# Side-chain swaps in a nanobody designed against EntH

The target is the proofreading thioesterase EntH from Actinomycetes.

Target sequence: MSESGPTRESISDTAAQHGYLAEATDEQLTSRMGIEITEWDADRLVATMPVAGNRQPYGLLHGGANAVLAETLGSIAAAMYAGADRIAVGIELSCTHHRAAREGVVTGVAVPLHRGRSTASYEIVITDESERRTCTARLTCMLRDRPPGEPASA

Starting nanobody, numbered sequentially along its chain: EVQLVESGGGVVQPGGSLRLSCAASGFTLSSYSMYWYRQAAGIERELIARILRTGYAIYVDSVKGRFTISRDNSENTMYLQMNSLRAEDTGLYYCAKPLNPFITVGDKIWGQGTLVTVSS

Co-folded model of the target and the binder:
């Protein structure tokens, strides 16, 4: 598995600008769900999420967990595009759940569909450990200038 | 101060077994995904196994079925059980900690490495 990607300083600067460097606690949904970003790039963002801890009552990965993974990836990708002077606000998320996952880890990949002045949209495809597609998602974010009086990324 | 200390390396014949240890200090090991890498002479470090915070293990194909990653939270120590060792498994073995529990790509904190030599 390749470890190529942005340097530590590059990841830290972007993450700090959008609040992703806070210590993980049980209050953060991504921490509770075990979501981890494993590739960090403006054109391709990748995360993993374990099935364990995210199951619905019959023992399969909860469909809502797919939605959280997709929202997480799409929101980070949009924030990277927005930069320090703008914020990205999610306004629409859709998910189609194609296949169940019972165990192991799913992987989500976000790629841009549209990066405009006012909106950005991302496709998130989630696969199981056999690389079979389990979910197709789209997140659309509205891009706005950072409101007056709010710190950029401190 | 965060430290990782690997141990358990040595010389073993093909088909043999070794158990590597990674003793962690300065942080709670179970709060992070943790990694085992290896480095053969003249080659970049290769990720071979990772254990998620949940305890779920992921392996590269070349070691799957032969290596087992585990941890003991009470000892703050991670292990790599290596069975059915082959000559191509020879190298320095490192454990690694990501800098952030959420963004795990990029630079890591490394131990010093422990040498595994598989030769007849």
């Amino acid at each position: 598995m390749s470890e190529s990607g942005p340097t530590r300083e590059s990841i830290s600067d972007t993450a700090a600008q959008h609040g992703y460097l806070a210590e993980a606690t049980d209050e953060q949904l991504t921490s509770r769900m075990g979501i981890e970003i494993t590739e960090w790039d403006a054109d391709r963002l990748v995360a993993t999420m374990p099935v364990a801890g995210n199951r619905q009552p019959y023992g399969l990965l909860h469909g809502g967990a797919n939605a959280v993974l997709a929202e997480t990836l799409g929101s980070i990708a949009a924030a990277m595009y927005a930069g320090a002077d703008r914020i990205a606000v999610g306004i629409e998320l859709s998910c189609t759940h194609h296949r169940a996952a019972r165990e192991g880890v799913v992987t989500g990949v976000a790629v841009p569909l549209h990066r405009g002045r006012s909106t950005a949209s991302y496709e998130i495809v989630i696969t199981d450990e056999s690389e079979r597609r389990t979910c197709t998602a789209r997140l659309t974010c509205m891009l706005r200038d950072r409101p007056p009086g709010e710190p950029a990324s401190a | 101060e965060v430290q990782l200390v690997e141990s358990g390396g040595g010389v073993v014949q093909p088909g043999g077994s070794l158990r590597l240890s990674c003793a962690a200090s300065g942080f709670t090991l179970s709060s992070y995904s943790m990694y085992w890498y290896r480095q053969a002479a003249g080659i970049e470090r290769e990720l071979i196994a990772r254990i998620l915070r949940t305890g779920y293990a992921i392996y590269v194909d070349s070691v799957k079925g032969r290596f087992t990653i585990s941890r003991d939270n009470s000892e703050n120590t991670m292990y790599l059980q290596m069975n059915s060792l082959r000559a191509e498994d020879t190298g320095l073995y490192y454990c690694a900690k990501p800098l952030n529990p959420f963004i795990t790509v990029g630079d890591k904190i490394w131990g010093q490495g422990t040498l595994v030599t598989v030769s007849s």

The structures and binding effects described here are all computed predictions, and none is measured.

## The contacts around target E36

The first mutant combines binder swaps T104L and K108L. T104, in CDR3, rests against target E36 and hydrogen-bonds to the backbone of target I37, while K108 has no steady partner. In predicted binding, the pair is a large step backward from the parent sequence, meaning the best design so far. No reliable pose emerges. Losing the threonine hydroxyl may be responsible, although the two swaps cannot be separated.

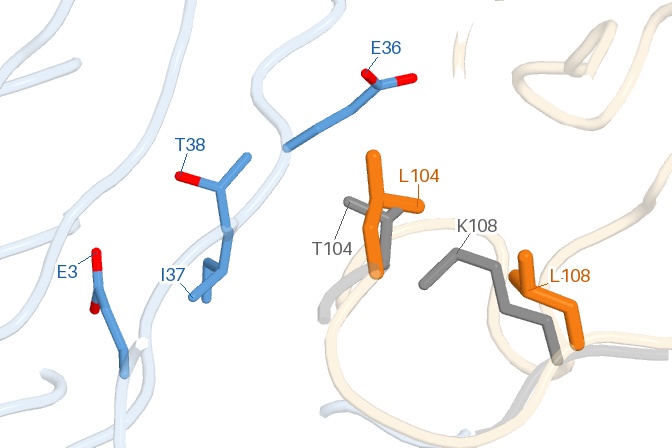
T104L and K108L with target E3, E36, I37 and T38, showing old side chains in gray, new ones in orange and target residues in blue. Here and below, any dashes link polar atoms that lie close in one sampled model; the description keeps to bonds found in a majority of the models.

S33D replaces a CDR1 serine that hydrogen-bonds to target E36. Modelled binding is severely impaired, and the nanobody cannot be placed with confidence. A carboxylate beside the target glutamate would probably turn that hydrogen bond into repulsion.

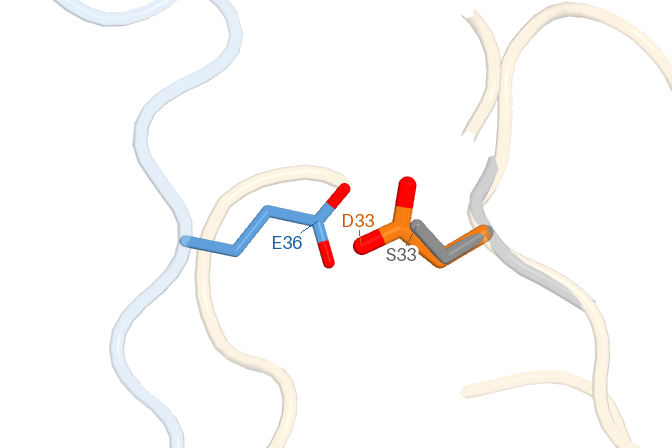
S33D laid onto the parent pose, with target E36.

S33R alters the same binder serine, together with Y56Q in CDR2, where the tyrosine touches target G104, V105 and E129 and hydrogen-bonds to the last. The computed outcome, compared with the parent sequence, is a heavy loss, with no dependable pose. Arginine complements target E36 in charge, so its bulk or the missing aromatic ring may be the difficulty.

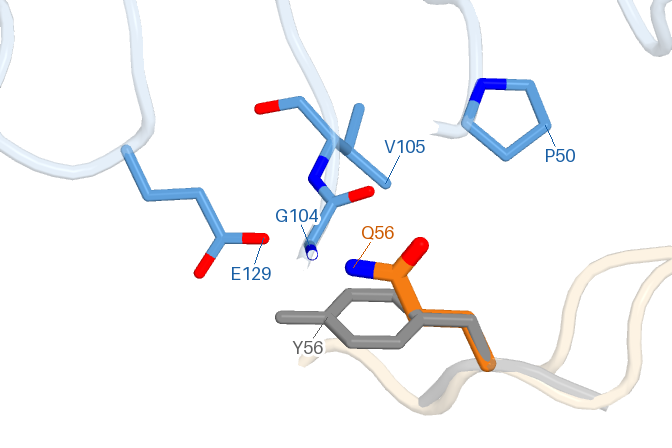
Y56Q laid onto the parent pose, with target P50, G104, V105 and E129.

R50Y replaces a CDR2 arginine that forms a salt bridge with target E36 and a hydrogen bond with target T48. In the modelled complex, this mutant binds less favorably than the parent sequence. The tyrosine finds no lasting partner, and neighboring CDR2 contacts rearrange. This suggests that a positive charge opposite the glutamate is valuable.

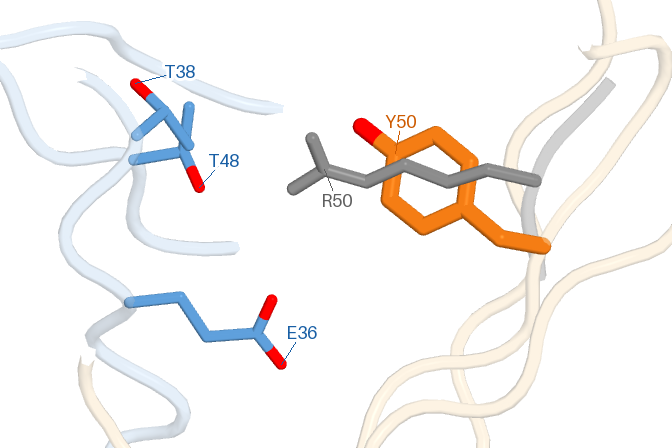
R50Y with target E36, T38 and T48.

## CDR3 and its neighbors

N100Y enlarges a binder residue that only grazes target Y20 and L21. The mutant is predicted to be on par with the parent sequence and is not retained. The ring lies against target I11 and L21, and binder R53 gains a salt bridge to target D26, but binder Y56 releases target E129. These changes may offset one another.

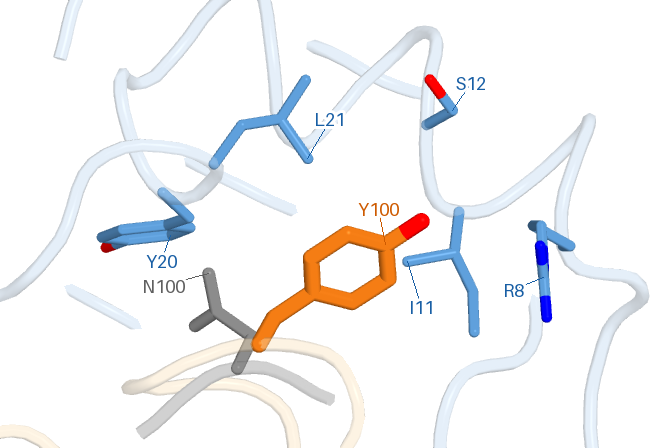
N100Y with target I11, Y20, L21 and nearby residues.

R50K and P101H change the binder arginine that engages target E36 and T48 and the proline that rests on target A24. For predicted binding, the pair is an improvement, and this mutant becomes the parent sequence. Lysine keeps the salt bridge but gives up the hydrogen bond to target T48. Histidine still touches target A24 and adds a hydrogen bond to target S31, which a proline side chain cannot offer. That bond may help, but neither swap is tested alone.

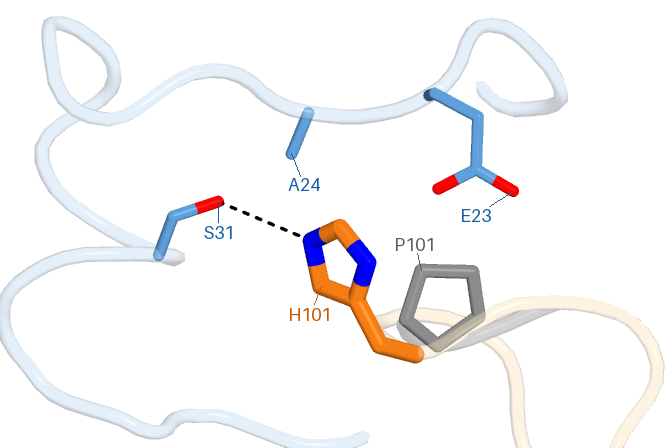
P101H with target E23, A24 and S31.

F102M and D107W both lie in CDR3. F102 nestles among target T30, I35, I37, T72 and I76, whereas D107 scarcely reaches target R8. Binding is computed to be impaired. Methionine preserves the backbone hydrogen bond to target I37 but otherwise meets only target Y20 and T30, and tryptophan leans on target R8. Poorer filling of a largely hydrophobic pocket is a plausible cause, though the tryptophan may contribute.

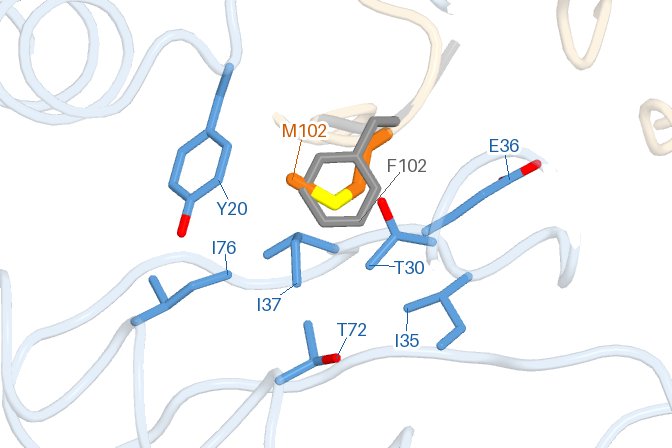
F102M with target Y20, T30, I35, I37, T72 and I76.

L99F and D107H alter two binder residues near target R8, which the leucine contacts and the aspartate only brushes. Against the parent sequence, the predicted outcome is a wash, and neither swap is kept. Both new rings touch target R8, and F99 also reaches target I11, while binder H101 loses its bond to target S31. Extra contact here seems to bring little net benefit.

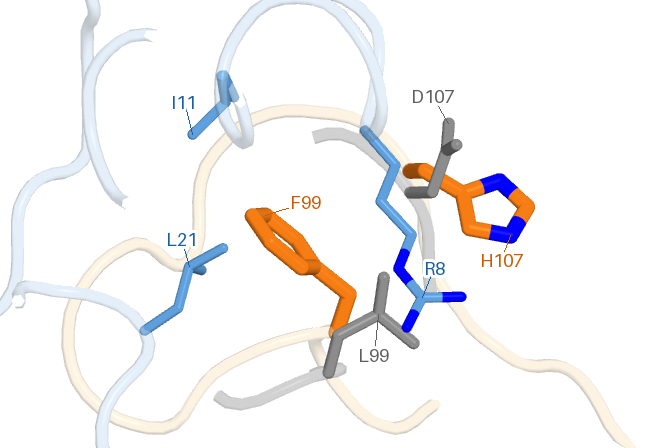
L99F and D107H with target R8, I11 and L21.

S33L removes the CDR1 hydroxyl that bonds to target E36. When modelled with the target, the mutant binds less favorably than the parent sequence. Leucine touches the glutamate without a hydrogen bond, and binder F102 loses contact with target I35. Taken with the aspartate and arginine mutants, this suggests that binder position 33 suits a small, neutral hydrogen-bond donor.

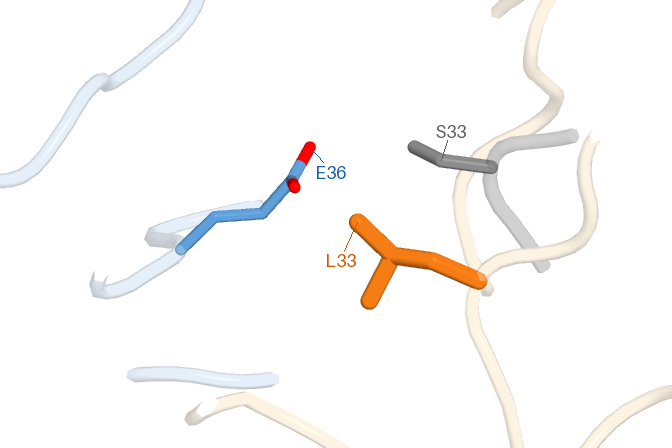
S33L with target E36.

L99Q puts a polar side chain in place of the binder leucine lying against target R8. The mutant is expected to bind about as well as the parent sequence, which stays unchanged. Glutamine makes no persistent contact, so the leucine's contact appears dispensable.

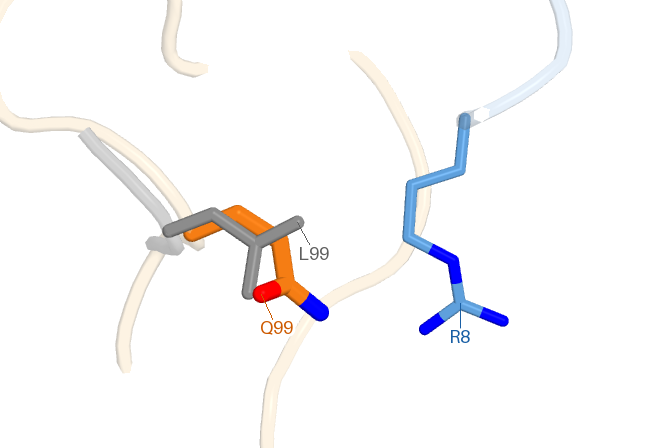
L99Q with target R8.

## Along the target loop from Y20 to D26

N100Q lengthens the binder asparagine that skims target Y20 and L21. In computed binding, it is a step backward from the parent sequence. The pose shifts, glutamine only just reaches target A15, and binder H101 and Y56 lose their hydrogen bonds to target S31 and E129, respectively. Since the larger tyrosine is tolerated here, size is an unlikely cause, and the contacts leave the shift unexplained.

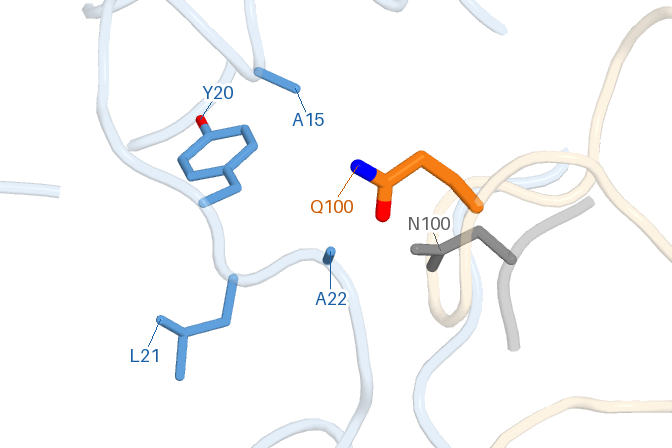
N100Q with target A15, Y20, L21 and A22.

R53Y replaces a CDR2 arginine in marginal contact with target S31, G34 and E36. Predicted binding is improved, and the swap joins R50K and P101H in the parent sequence. Tyrosine settles against target A24, T25 and S31 and hydrogen-bonds to both the backbone and side chain of target D26. Nearby, binder S31 gains a backbone hydrogen bond with target A24. A rigid ring tipped with a hydroxyl probably suits this loop by supplying close packing and polar bonds together.

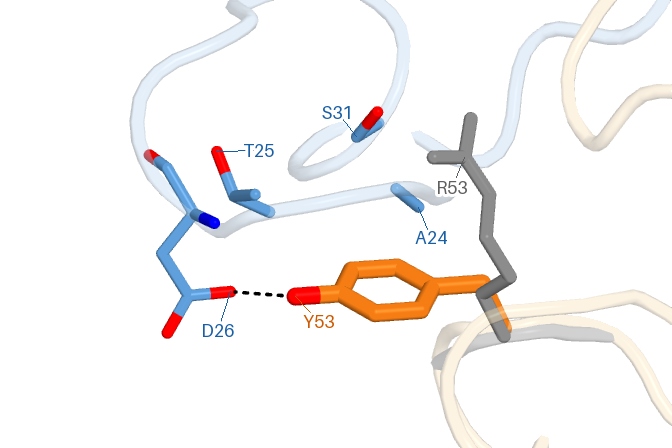
R53Y with target A24, T25, D26 and S31, the old binder laid onto the new pose.

## The target strand from E36 to W40 and its surroundings

I103R introduces a charge where the binder isoleucine sits among target I11, Y20 and W40. Relative to the parent sequence, the predicted result is a large loss. No trustworthy pose is found, plausibly because these aliphatic and aromatic neighbors accommodate a long, charged side chain poorly.

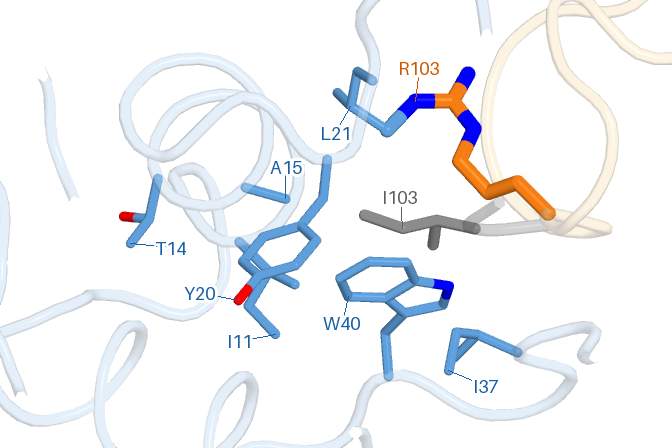
I103R with target I11, Y20, W40 and surrounding residues.

K50T and T104S shorten two binder residues at target E36. The lysine forms the salt bridge, and the threonine touches the glutamate while bonding to the backbone of target I37. In the modelled complex, the mutant binds far less favorably than the parent sequence, and its placement is uncertain. Serine retains a hydroxyl, so the lost charge, the lost methyl group at binder position 104, or both may be responsible.

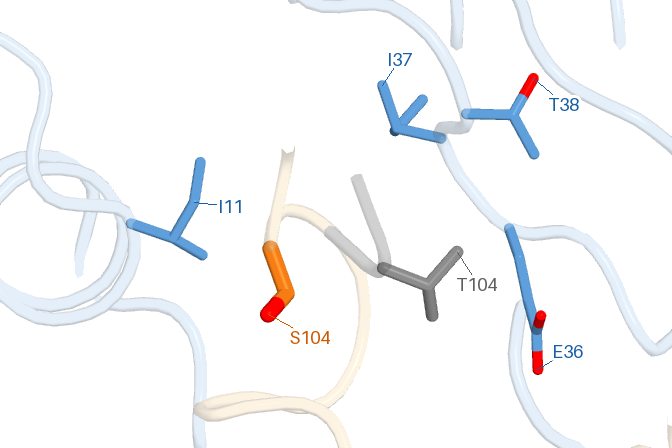
T104S laid onto the parent pose, with target I11, E36, I37 and T38.

K50H and T104N change the same two binder partners of target E36 and I37. The prediction is a much poorer binder than the parent sequence, again without a credible pose. Histidine is mostly uncharged at neutral pH, and asparagine lacks the branching that favors an extended backbone. Either could matter, since T104 is never changed alone.

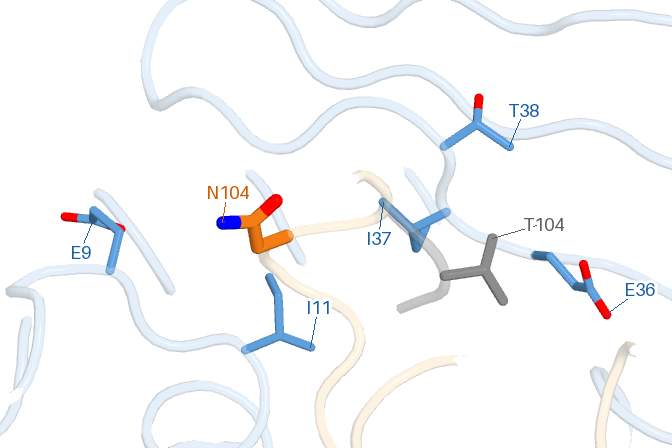
T104N laid onto the parent pose, with target E36, I37, T38 and their neighbors.

## The CDR2 flank and the CDR3 tip

I58P and H101G replace a binder isoleucine that touches target V105 and a histidine that now lies along target L21 to A24, hydrogen-bonding to that loop's backbone and to target S31. In terms of expected binding, this is a major step back from the parent sequence. No pose is well supported. Proline may distort the binder strand, while glycine removes the histidine ring and may loosen CDR3.

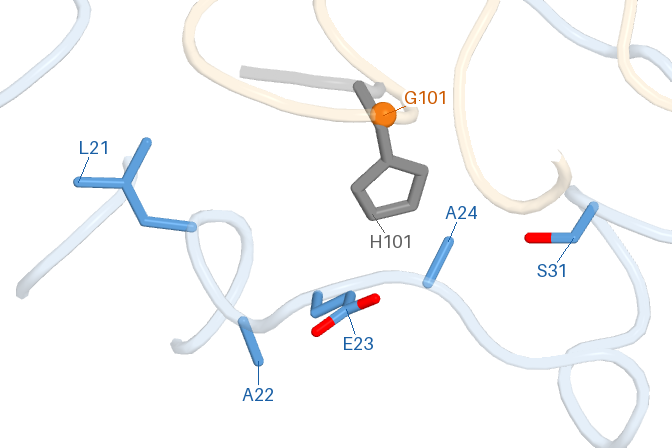
H101G with target L21, A22, E23, A24 and S31.

Y56W enlarges the CDR2 ring that now rests on target P50 and A52. Modelled binding is impaired relative to the parent sequence. Tryptophan keeps target A52 and reaches target G53 but leaves P50, suggesting that the larger ring fits this surface less well.

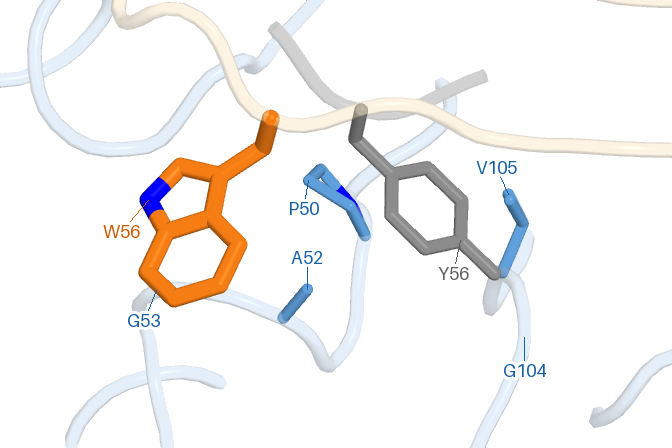
Y56W with target P50, A52, G53, G104 and V105.

Y56W is also paired with F102Q, changing both that binder tyrosine and the phenylalanine enclosed by target Y20, T30, I35, I37, T72 and I76. The computed outcome is a large loss against the parent sequence, with no reliable placement. Because Y56W alone costs less, the glutamine probably adds to the damage by putting a polar amide into a hydrophobic pocket.

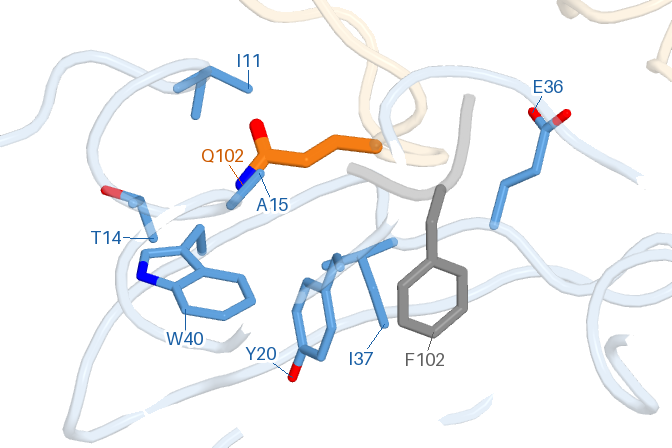
F102Q laid onto the parent pose, with target Y20, I37, W40 and nearby residues.

## The interface as a whole

The best design carries R50K, R53Y and P101H. It is predicted to bind far better than the starting nanobody, with moderate confidence in the modelled interface.

Final sequence: EVQLVESGGGVVQPGGSLRLSCAASGFTLSSYSMYWYRQAAGIERELIAKILYTGYAIYVDSVKGRFTISRDNSENTMYLQMNSLRAEDTGLYYCAKPLNHFITVGDKIWGQGTLVTVSS

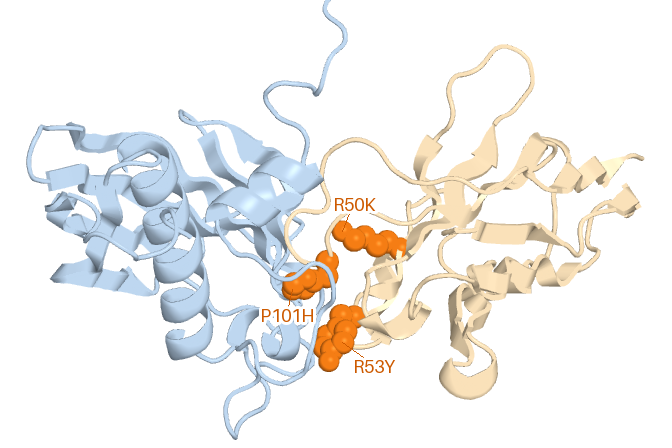
The final complex, with the target pale blue, the binder pale orange and side chains that differ from the start as orange spheres.

The predictions favor a binder whose CDR3 pairs with the backbone of target I37 through positions 102 and 104, with phenylalanine at 102 and a hydrophobic residue such as isoleucine at 103 filling the adjacent nonpolar surfaces. Around target E36, they favor serine at binder position 33, a positive charge at 50 and, less certainly, threonine at 104. Along the target loop from L21 to D26, they favor tyrosine at binder position 53 and probably histidine at 101, whose support comes only from paired swaps.

The same predictions argue against polar or charged residues at binder positions 102 and 103, charge or bulk at 33, a neutral residue at 50, tryptophan at 56 and glutamine at 100. Added rings near target R8 bring no evident gain.